User: What chemical problem does this site on a pentapeptide repeat-containing protein from Nostoc pose for a 91-residue helical minibinder?

Target: MDAEELLDKYAAGERNFHSENLSEENLKGADLCEIDLYGANSAGVDLSGANLTQAKLNSTNLTKAFLTDTKLSSISASSAIFAWTDLNGADLSWSTLNSANLNHANLEQANLIGVDLSSAKLFMQT

Starting binder: DHPLTPKELREASKKFLKELKKEFKKLEKAGDLTSKSVREAFERVAEEFLEEQLEKSGDENDPNFKKYKKHIKSLGSVPPEALVNLILAQQ

The predicted pose of the binder on its target:
């Protein structure tokens, strides 16, 4: 599914995009609040500046995604893969990231107010 | 009777993260940033802030106090080196 198809369906009221392949798609600045990407392949997707408030990202593959300044508040992202993501300036407030893989993610300037990181993988570098 | 409001919960979490960053910076400046010192600083700050919010709420079963407690305890499960990097990198 490409970005144009996704945005058309979302604008039509669709929220269920389970297991879709959105890898490398350009969704910069998109309004995708409450989108359900359970099990989706979103590797390398550009969601910079997007609004994903209250999205369901459980088990979503976001490896190497661009998530700079993304609104990710109150998301459900249990077991999501954020390995090597750029989350600089992202708002992760009140998000559930239990068992998420955040290895090598860039979390500089991220908002972590109220975040749940239980059992998350956070090998950050050096 | 005095449940934590969402605003109070947000402010409490913000204060907790800011104090933790302050303590880790103090350890870093003193050259004392070790796994033991980081864990001890975290546990001291976490205990203080959890006690403060429990006294205000009066109810350990208050849903917002439970969210606060879960938030804080989840950070305690992070390995010390990763926790320092995470906390020093935030806003």
């Amino acid at each position: 599914m490409d970005a144009e198809e996704l945005l058309d369906k979302y604008a039509a009221g669709e929220r269920n995009f389970h297991s879709e392949n959105l890898s490398e798609e350009n969704l910069k600045g998109a309004d995708l609040c409450e989108i359900d990407l359970y099990g989706a392949n979103s590797a390398g997707v550009d969601l910079s500046g997007a609004n994903l408030t209250q999205a369901k990202l459980n088990s979503t593959n976001l490896t190497k995604a661009f998530l700079t300044d993304t609104k990710l508040s109150s998301i459900s992202a249990s077991s999501a893969i954020f390995a090597w993501t750029d989350l600089n300036g992202a708002d992760l407030s009140w998000s559930t990231l239990n068992s998420a893989n955040l290895n090598h993610a860039n979390l500089e300037q991220a908002n972590l107010i109220g975040v749940d990181l239980s059992s998350a993988k956070l090998f950050m570098q050096t | 009777d005095h449940p934590l409001t969402p605003k109070e919960l947000r402010e409490a979490s913000k204060k907790f993260l800011k104090e933790l960053k302050k303590e880790f910076k103090k350890l870093e400046k003193a050259g004392d940033l070790t796994s033991k010192s980081v864990r001890e600083a975290f546990e001291r700050v976490a205990e203080e802030f959890l006690e403060e919010q429990l006294e205000k709420s009066g109810d350990e079963n208050d849903p917002n106090f439970k969210k606060y407690k879960k938030h804080i305890k989840s950070l305690g499960s992070v390995p010390p080196e990763a926790l320092v990097n995470l906390i020093l990198a935030q806003q």

Expert: The site consists of loops that mix hydrophobic side chains (Trp94, Leu107, Leu112, Ile113, Leu122) with acidic Asp116 and accessible backbone. A binder has to cover the greasy patches while giving the polar groups partners in place of water. Every structure and outcome here is computed, not measured.

User: What does the step L86F/A89G do to the binder?

Expert: It comes out far behind in the prediction. In helix 4, Leu86 rests on the target's Leu107 and Leu112, while Ala89 meets Glu108 and forms a backbone hydrogen bond with Gln109. The variant has no reliable placement, so crowding by phenylalanine and helix loosening by glycine are only possibilities.

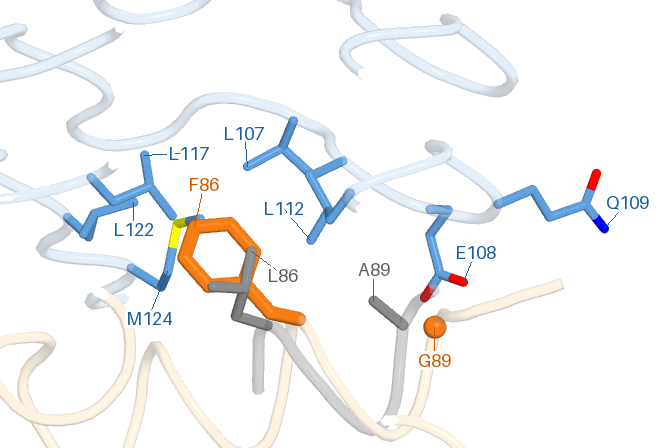
L86F/A89G near target Leu107, Glu108, Gln109 and Leu112, with old side chains gray, new ones orange and target residues blue. The close-ups each come from a single predicted structure, whose polar contacts are dashed; the text goes by what most predictions agree on, which may be fewer bonds.

User: And L9F/L86I?

Expert: The predicted effect is strongly negative. Leu9, in helix 1, normally lies against the target's Trp94. Both mutations keep hydrophobic character but alter shape, and without a dependable model of the complex neither can be singled out.

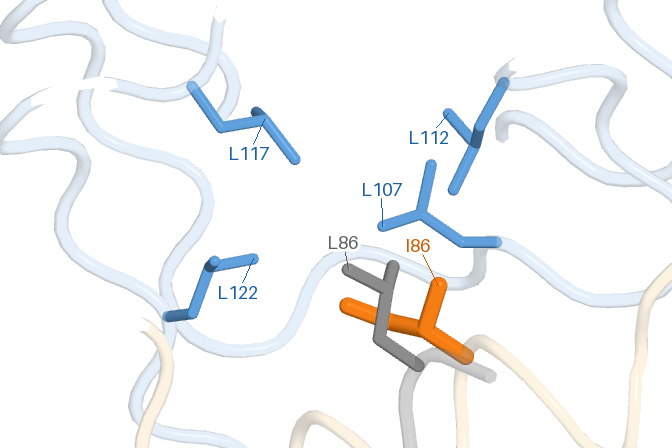
L86I beside target Leu107, Leu112, Leu117 and Leu122.

User: What about L9Y/K14R/N85H?

Expert: This is predicted to be damaging. Tyr9 and Arg14 keep their predecessors' contacts with the target's Trp94 and Ile113, respectively. However, the binder's Ser13 stops leaning on Ile113, and His85 loses the faint touch Asn85 has with target Met124. Larger side chains may seat helix 1 less well.

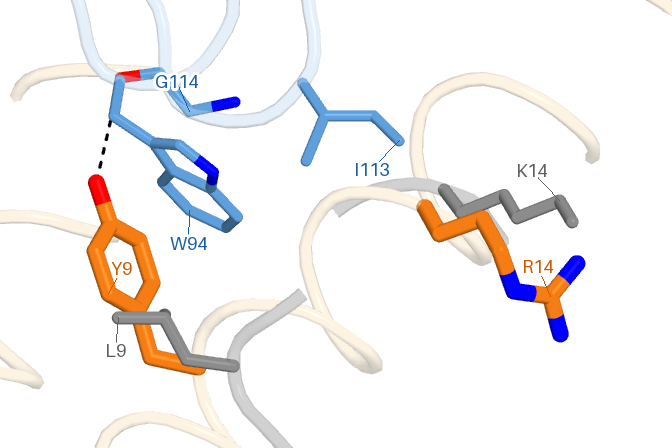
L9Y/K14R with target Trp94, Ile113 and Gly114.

User: How does R10D/S13A fare?

Expert: It comes out far ahead in the prediction and becomes the baseline. Arg10 only grazes the target's Trp94 and Ile113, whereas Asp10 hydrogen-bonds to Trp94. Ala13 gives up serine's contact with target Ile113 and its bond to the Gly114 backbone, and nestles against Trp94. The binder's Ser74 also gains a bond to the target's Val115 backbone. A small, helix-favoring alanine plausibly suits the indole ring, though this step cannot divide the credit.

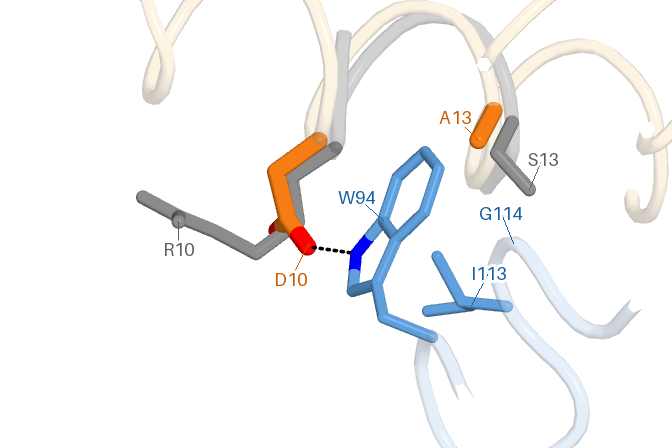
R10D/S13A with target Trp94, Ile113 and Gly114.

User: On that baseline, what does L9Y/A13G/K70E do?

Expert: The prediction puts it far behind, with no trustworthy binding arrangement. Two residues touching the target's Trp94 change, and Lys70 in helix 3 can no longer form its salt bridge with target Asp116. Glutamate would be expected to repel that aspartate, but its share of the loss is unknown.

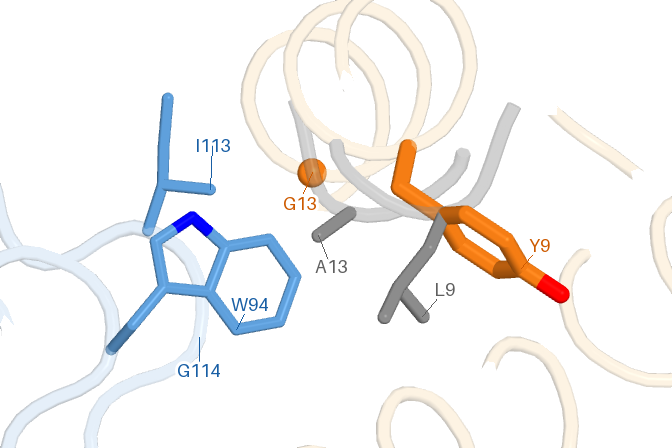
L9Y/A13G near target Trp94, Ile113 and Gly114.

User: And D10Q/L86A?

Expert: The pair is predicted to be tolerated, leaving the baseline in place. Gln10 preserves the hydrogen bond to the target's Trp94. Ala86 hardly reaches target Leu112, but the binder's His71, Asn85 and Ala89 pick up Val115, Met124 and Leu107, respectively. Those contacts may compensate for the missing leucine.

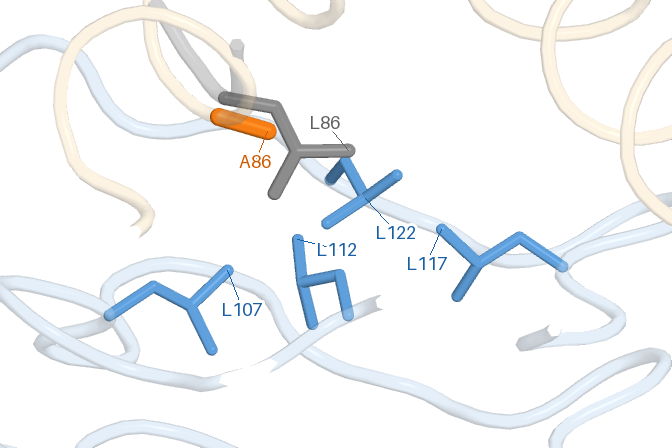
L86A with target Leu107, Leu112, Leu117 and Leu122.

User: What happens with L17K/L75W/L86M?

Expert: It is predicted to be very damaging. Lys17, like Leu17, touches the target's Ile113. Trp75 covers target Leu112 and Leu117 and bonds to the Val115 backbone, where Leu75 merely brushes Leu117. Yet Met86 trades Leu107 and Leu112 for Leu122, and the binder's Ser74 loses its Val115 bond while Ala89 lets go of Glu108 and Gln109. The added bulk may displace helix 4.

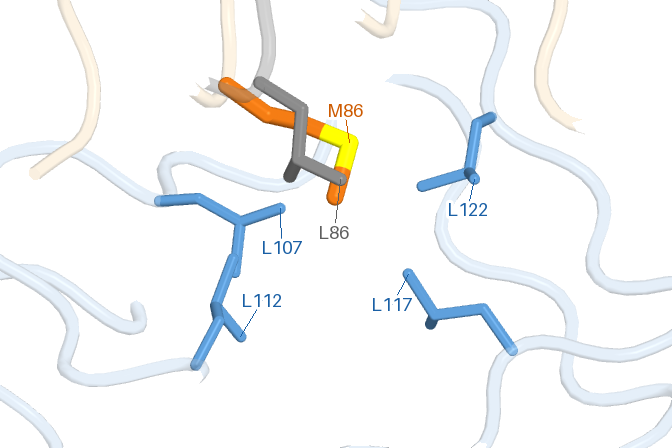
L86M with target Leu107, Leu112, Leu117 and Leu122.

User: What about L9F/L86M?

Expert: This falls well behind in the prediction. Met86 keeps the target's Leu107 and Leu112 and adds Leu122, but Phe9 only skims Trp94. Weaker packing there could contribute.

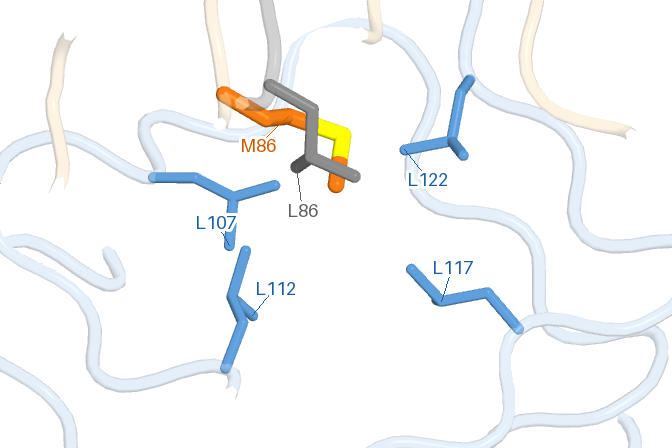
L86M among target Leu107, Leu112, Leu117 and Leu122.

User: And with an arginine added, L9F/K70R/L86M?

Expert: The predicted effect is again strongly negative. Met86 touches the same leucines, and this time Phe9 sits against the target's Trp94, as does the binder's Lys67, so poor Trp94 contact cannot explain both results. Arg70 touches target Asp116 without lysine's salt bridge, and the binder's Ser74 loses its Val115 bond. Keeping a charge does not guarantee keeping its pairing.

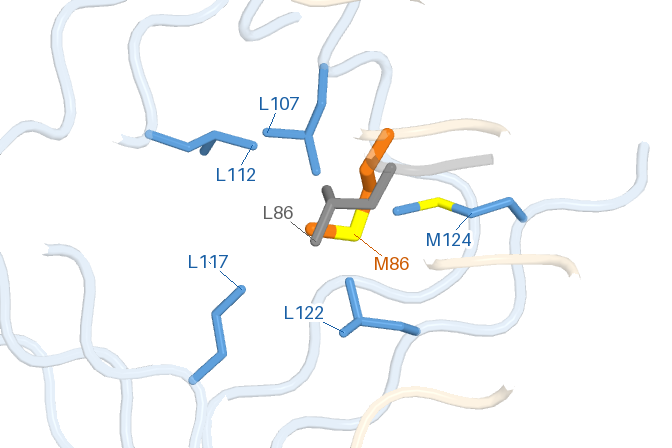
L86M near target Leu107, Leu112, Leu122 and Met124.

User: How does H71R/S77Y/L86I do?

Expert: It comes out far behind in the prediction. His71 bonds to the target's backbone at Gly114 and Val115; Arg71 bonds at Trp94 and Gly114 instead and reaches Asp116. The binder's Lys70 loses its packing on Asp116, and Ser74 its Val115 bond and Leu117 packing. Tyr77 finds no lasting partner where serine has glancing ones, and Ile86 swaps target Leu107 for Leu122. The long arginine may disturb helix 3's polar network.

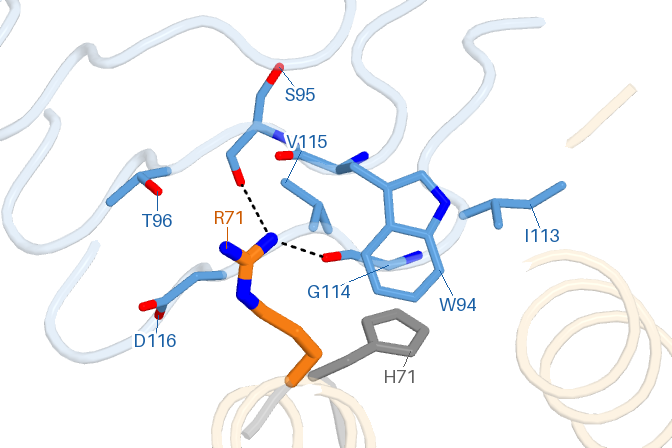
H71R with target Trp94, Gly114, Val115 and Asp116.

User: What of Q53L/D59N/N85K?

Expert: This is predicted to be advantageous and becomes the baseline. Position 53 in helix 2 and position 59 in a loop have no consistent target contact before or after. Lys85 just brushes the target's Met124 and Gln125, where Asn85 has no regular partner. These contacts hardly explain the gain, which might reflect the binder's own stability or more positive charge.

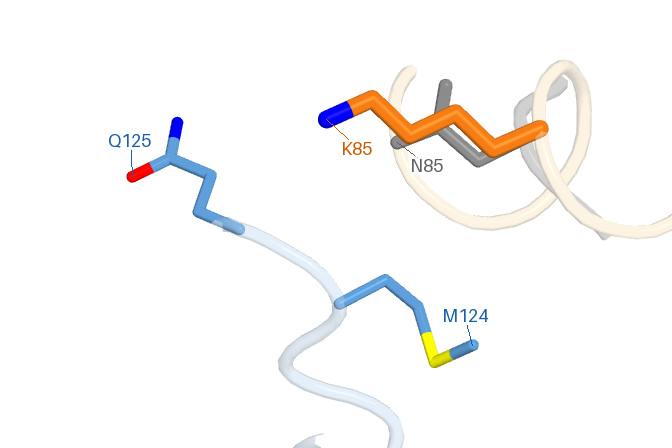
N85K near target Met124 and Gln125.

User: From there, K70V/L86F?

Expert: The predicted effect is large and negative, and the complex cannot be modelled with confidence. Valine cannot form a salt bridge with the target's Asp116, and phenylalanine may fit poorly against Leu107 and Leu112. Either could be responsible.

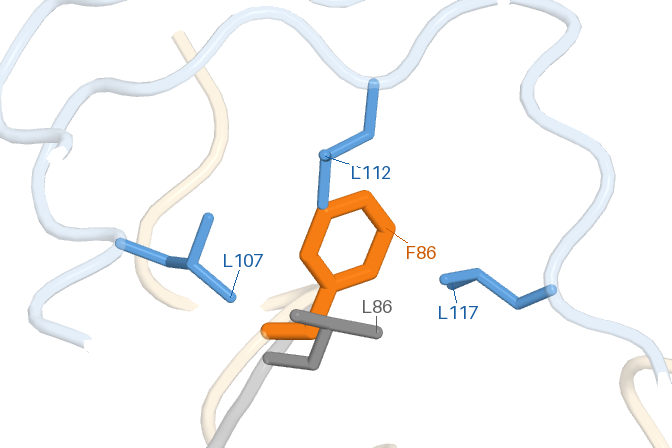
L86F near target Leu107, Leu112 and Leu117, with the variant laid onto the earlier design's pose.

User: And A13Y/L75F?

Expert: The prediction leaves it far behind. Phe75 makes fuller contact with the target's Leu117, but Tyr13 lies on Ile113 instead of Trp94. The binder's Leu9 and Asp10 lose Trp94 and Lys14 loses Ile113, while Lys67, Tyr68 and His71 move onto that patch. Tyrosine probably pushes helix 1 away.

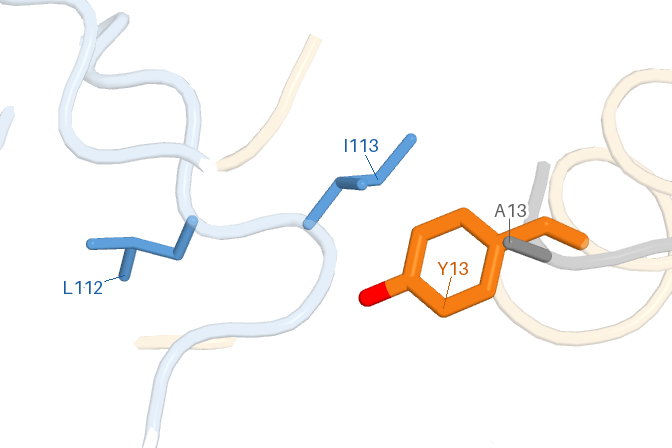
A13Y with target Leu112 and Ile113, with the old binder laid onto the new pose.

User: What does L17W/K70L/Q91H do?

Expert: Its predicted effect is negative. Trp17 extends leucine's Ile113 contact to the target's Leu112, but Leu70 touches Asp116 without a salt bridge. His91 bonds to target Gln109 in place of Gln91's backbone bond with Ala110. The binder's Ala89 also loses its Gln109 bond, and Gln90 its Leu112 contact. Extra hydrophobic coverage apparently fails to repay these losses.

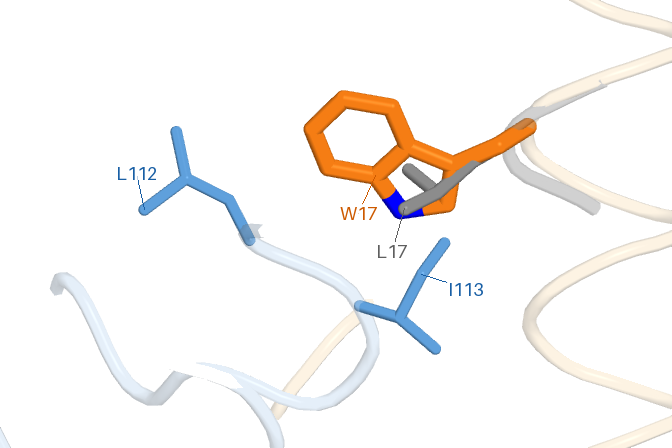
L17W with target Leu112 and Ile113.

User: How about D10K/L50I?

Expert: It comes out level in the prediction, so the baseline stays. Lys10 drops the hydrogen bond and only grazes the target's Trp94 and Ile113, while the binder's His71 gains contact with Val115. Neither residue at position 50 engages the target. The Asp10 bond thus looks dispensable, hinting that Ala13 matters more in R10D/S13A.

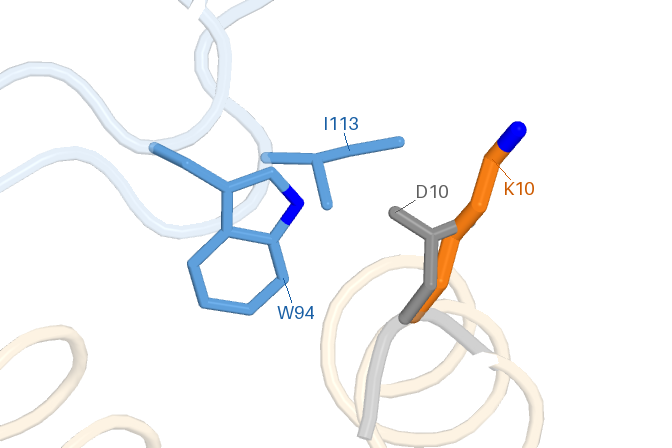
D10K with target Trp94 and Ile113.

User: And L86F/A89S?

Expert: This is predicted to be severely damaging. Phe86 adds the target's Leu117 to Leu107 and Leu112, but the binder shifts. Ser89 loses alanine's Glu108 contact and Gln109 bond, only skimming Leu107 and Gln109, and the binder's Gln91 no longer rests on Gln109. The ring may lever helix 4 out of place, though serine could contribute.

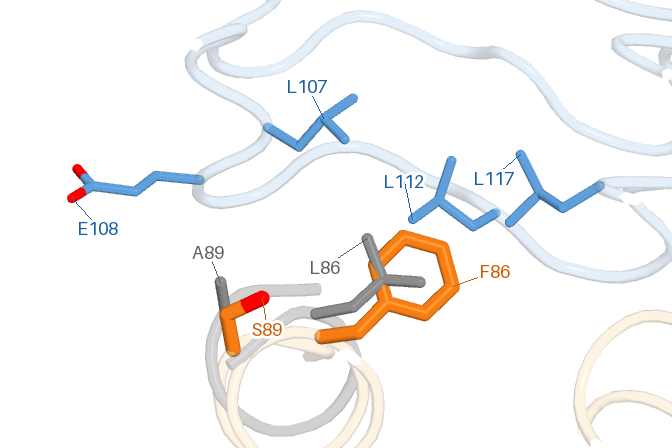
L86F/A89S with target Leu107, Glu108, Leu112 and Leu117.

User: Which design is best overall?

Expert: The one carrying R10D/S13A and Q53L/D59N/N85K, which has a confidently modelled interface and comes out far ahead of the start in the prediction.

Final binder: DHPLTPKELDEAAKKFLKELKKEFKKLEKAGDLTSKSVREAFERVAEEFLEELLEKSGNENDPNFKKYKKHIKSLGSVPPEALVKLILAQQ

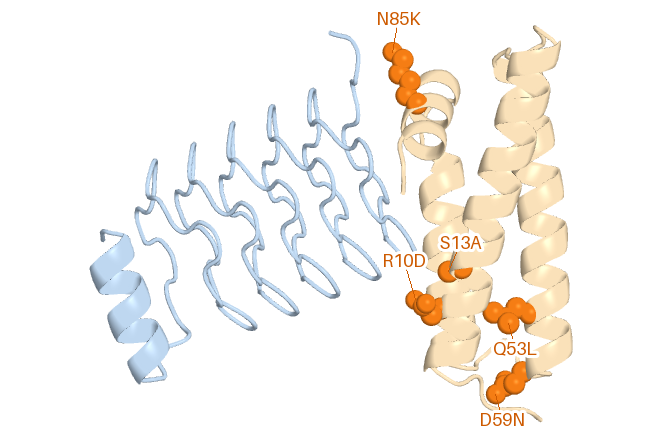
The final complex, with the target pale blue, the binder pale orange and side chains that differ from the start as orange spheres.

User: So what does this target want from a binder?

Expert: The predictions favor compact hydrophobic residues on helix 1: Leu9 and Ala13 against the target's Trp94, with Leu17 and the stem of Lys14 on Ile113. Position 10 accepts aspartate, glutamine or lysine.

On helix 3, they favor Lys70 paired with the target's Asp116, and His71 and Ser74 bonding to its backbone at Gly114, Val115 and Leu117. Further along, binder Val78 covers target Leu122, Leu86 covers Leu107 and Leu112, and Ala89 through Gln91 hold the stretch from Glu108 to Leu112.

They disfavor aromatics at binder positions 9, 13 and 75, replacing Lys70, and glycine or serine at 89. At 86, alanine is tolerated, but phenylalanine, isoleucine and methionine appear only in designs far behind. Because every step combines mutations, these preferences are inferences. Overall, the predictions favor intact backbone hydrogen bonds and the salt bridge over added bulk.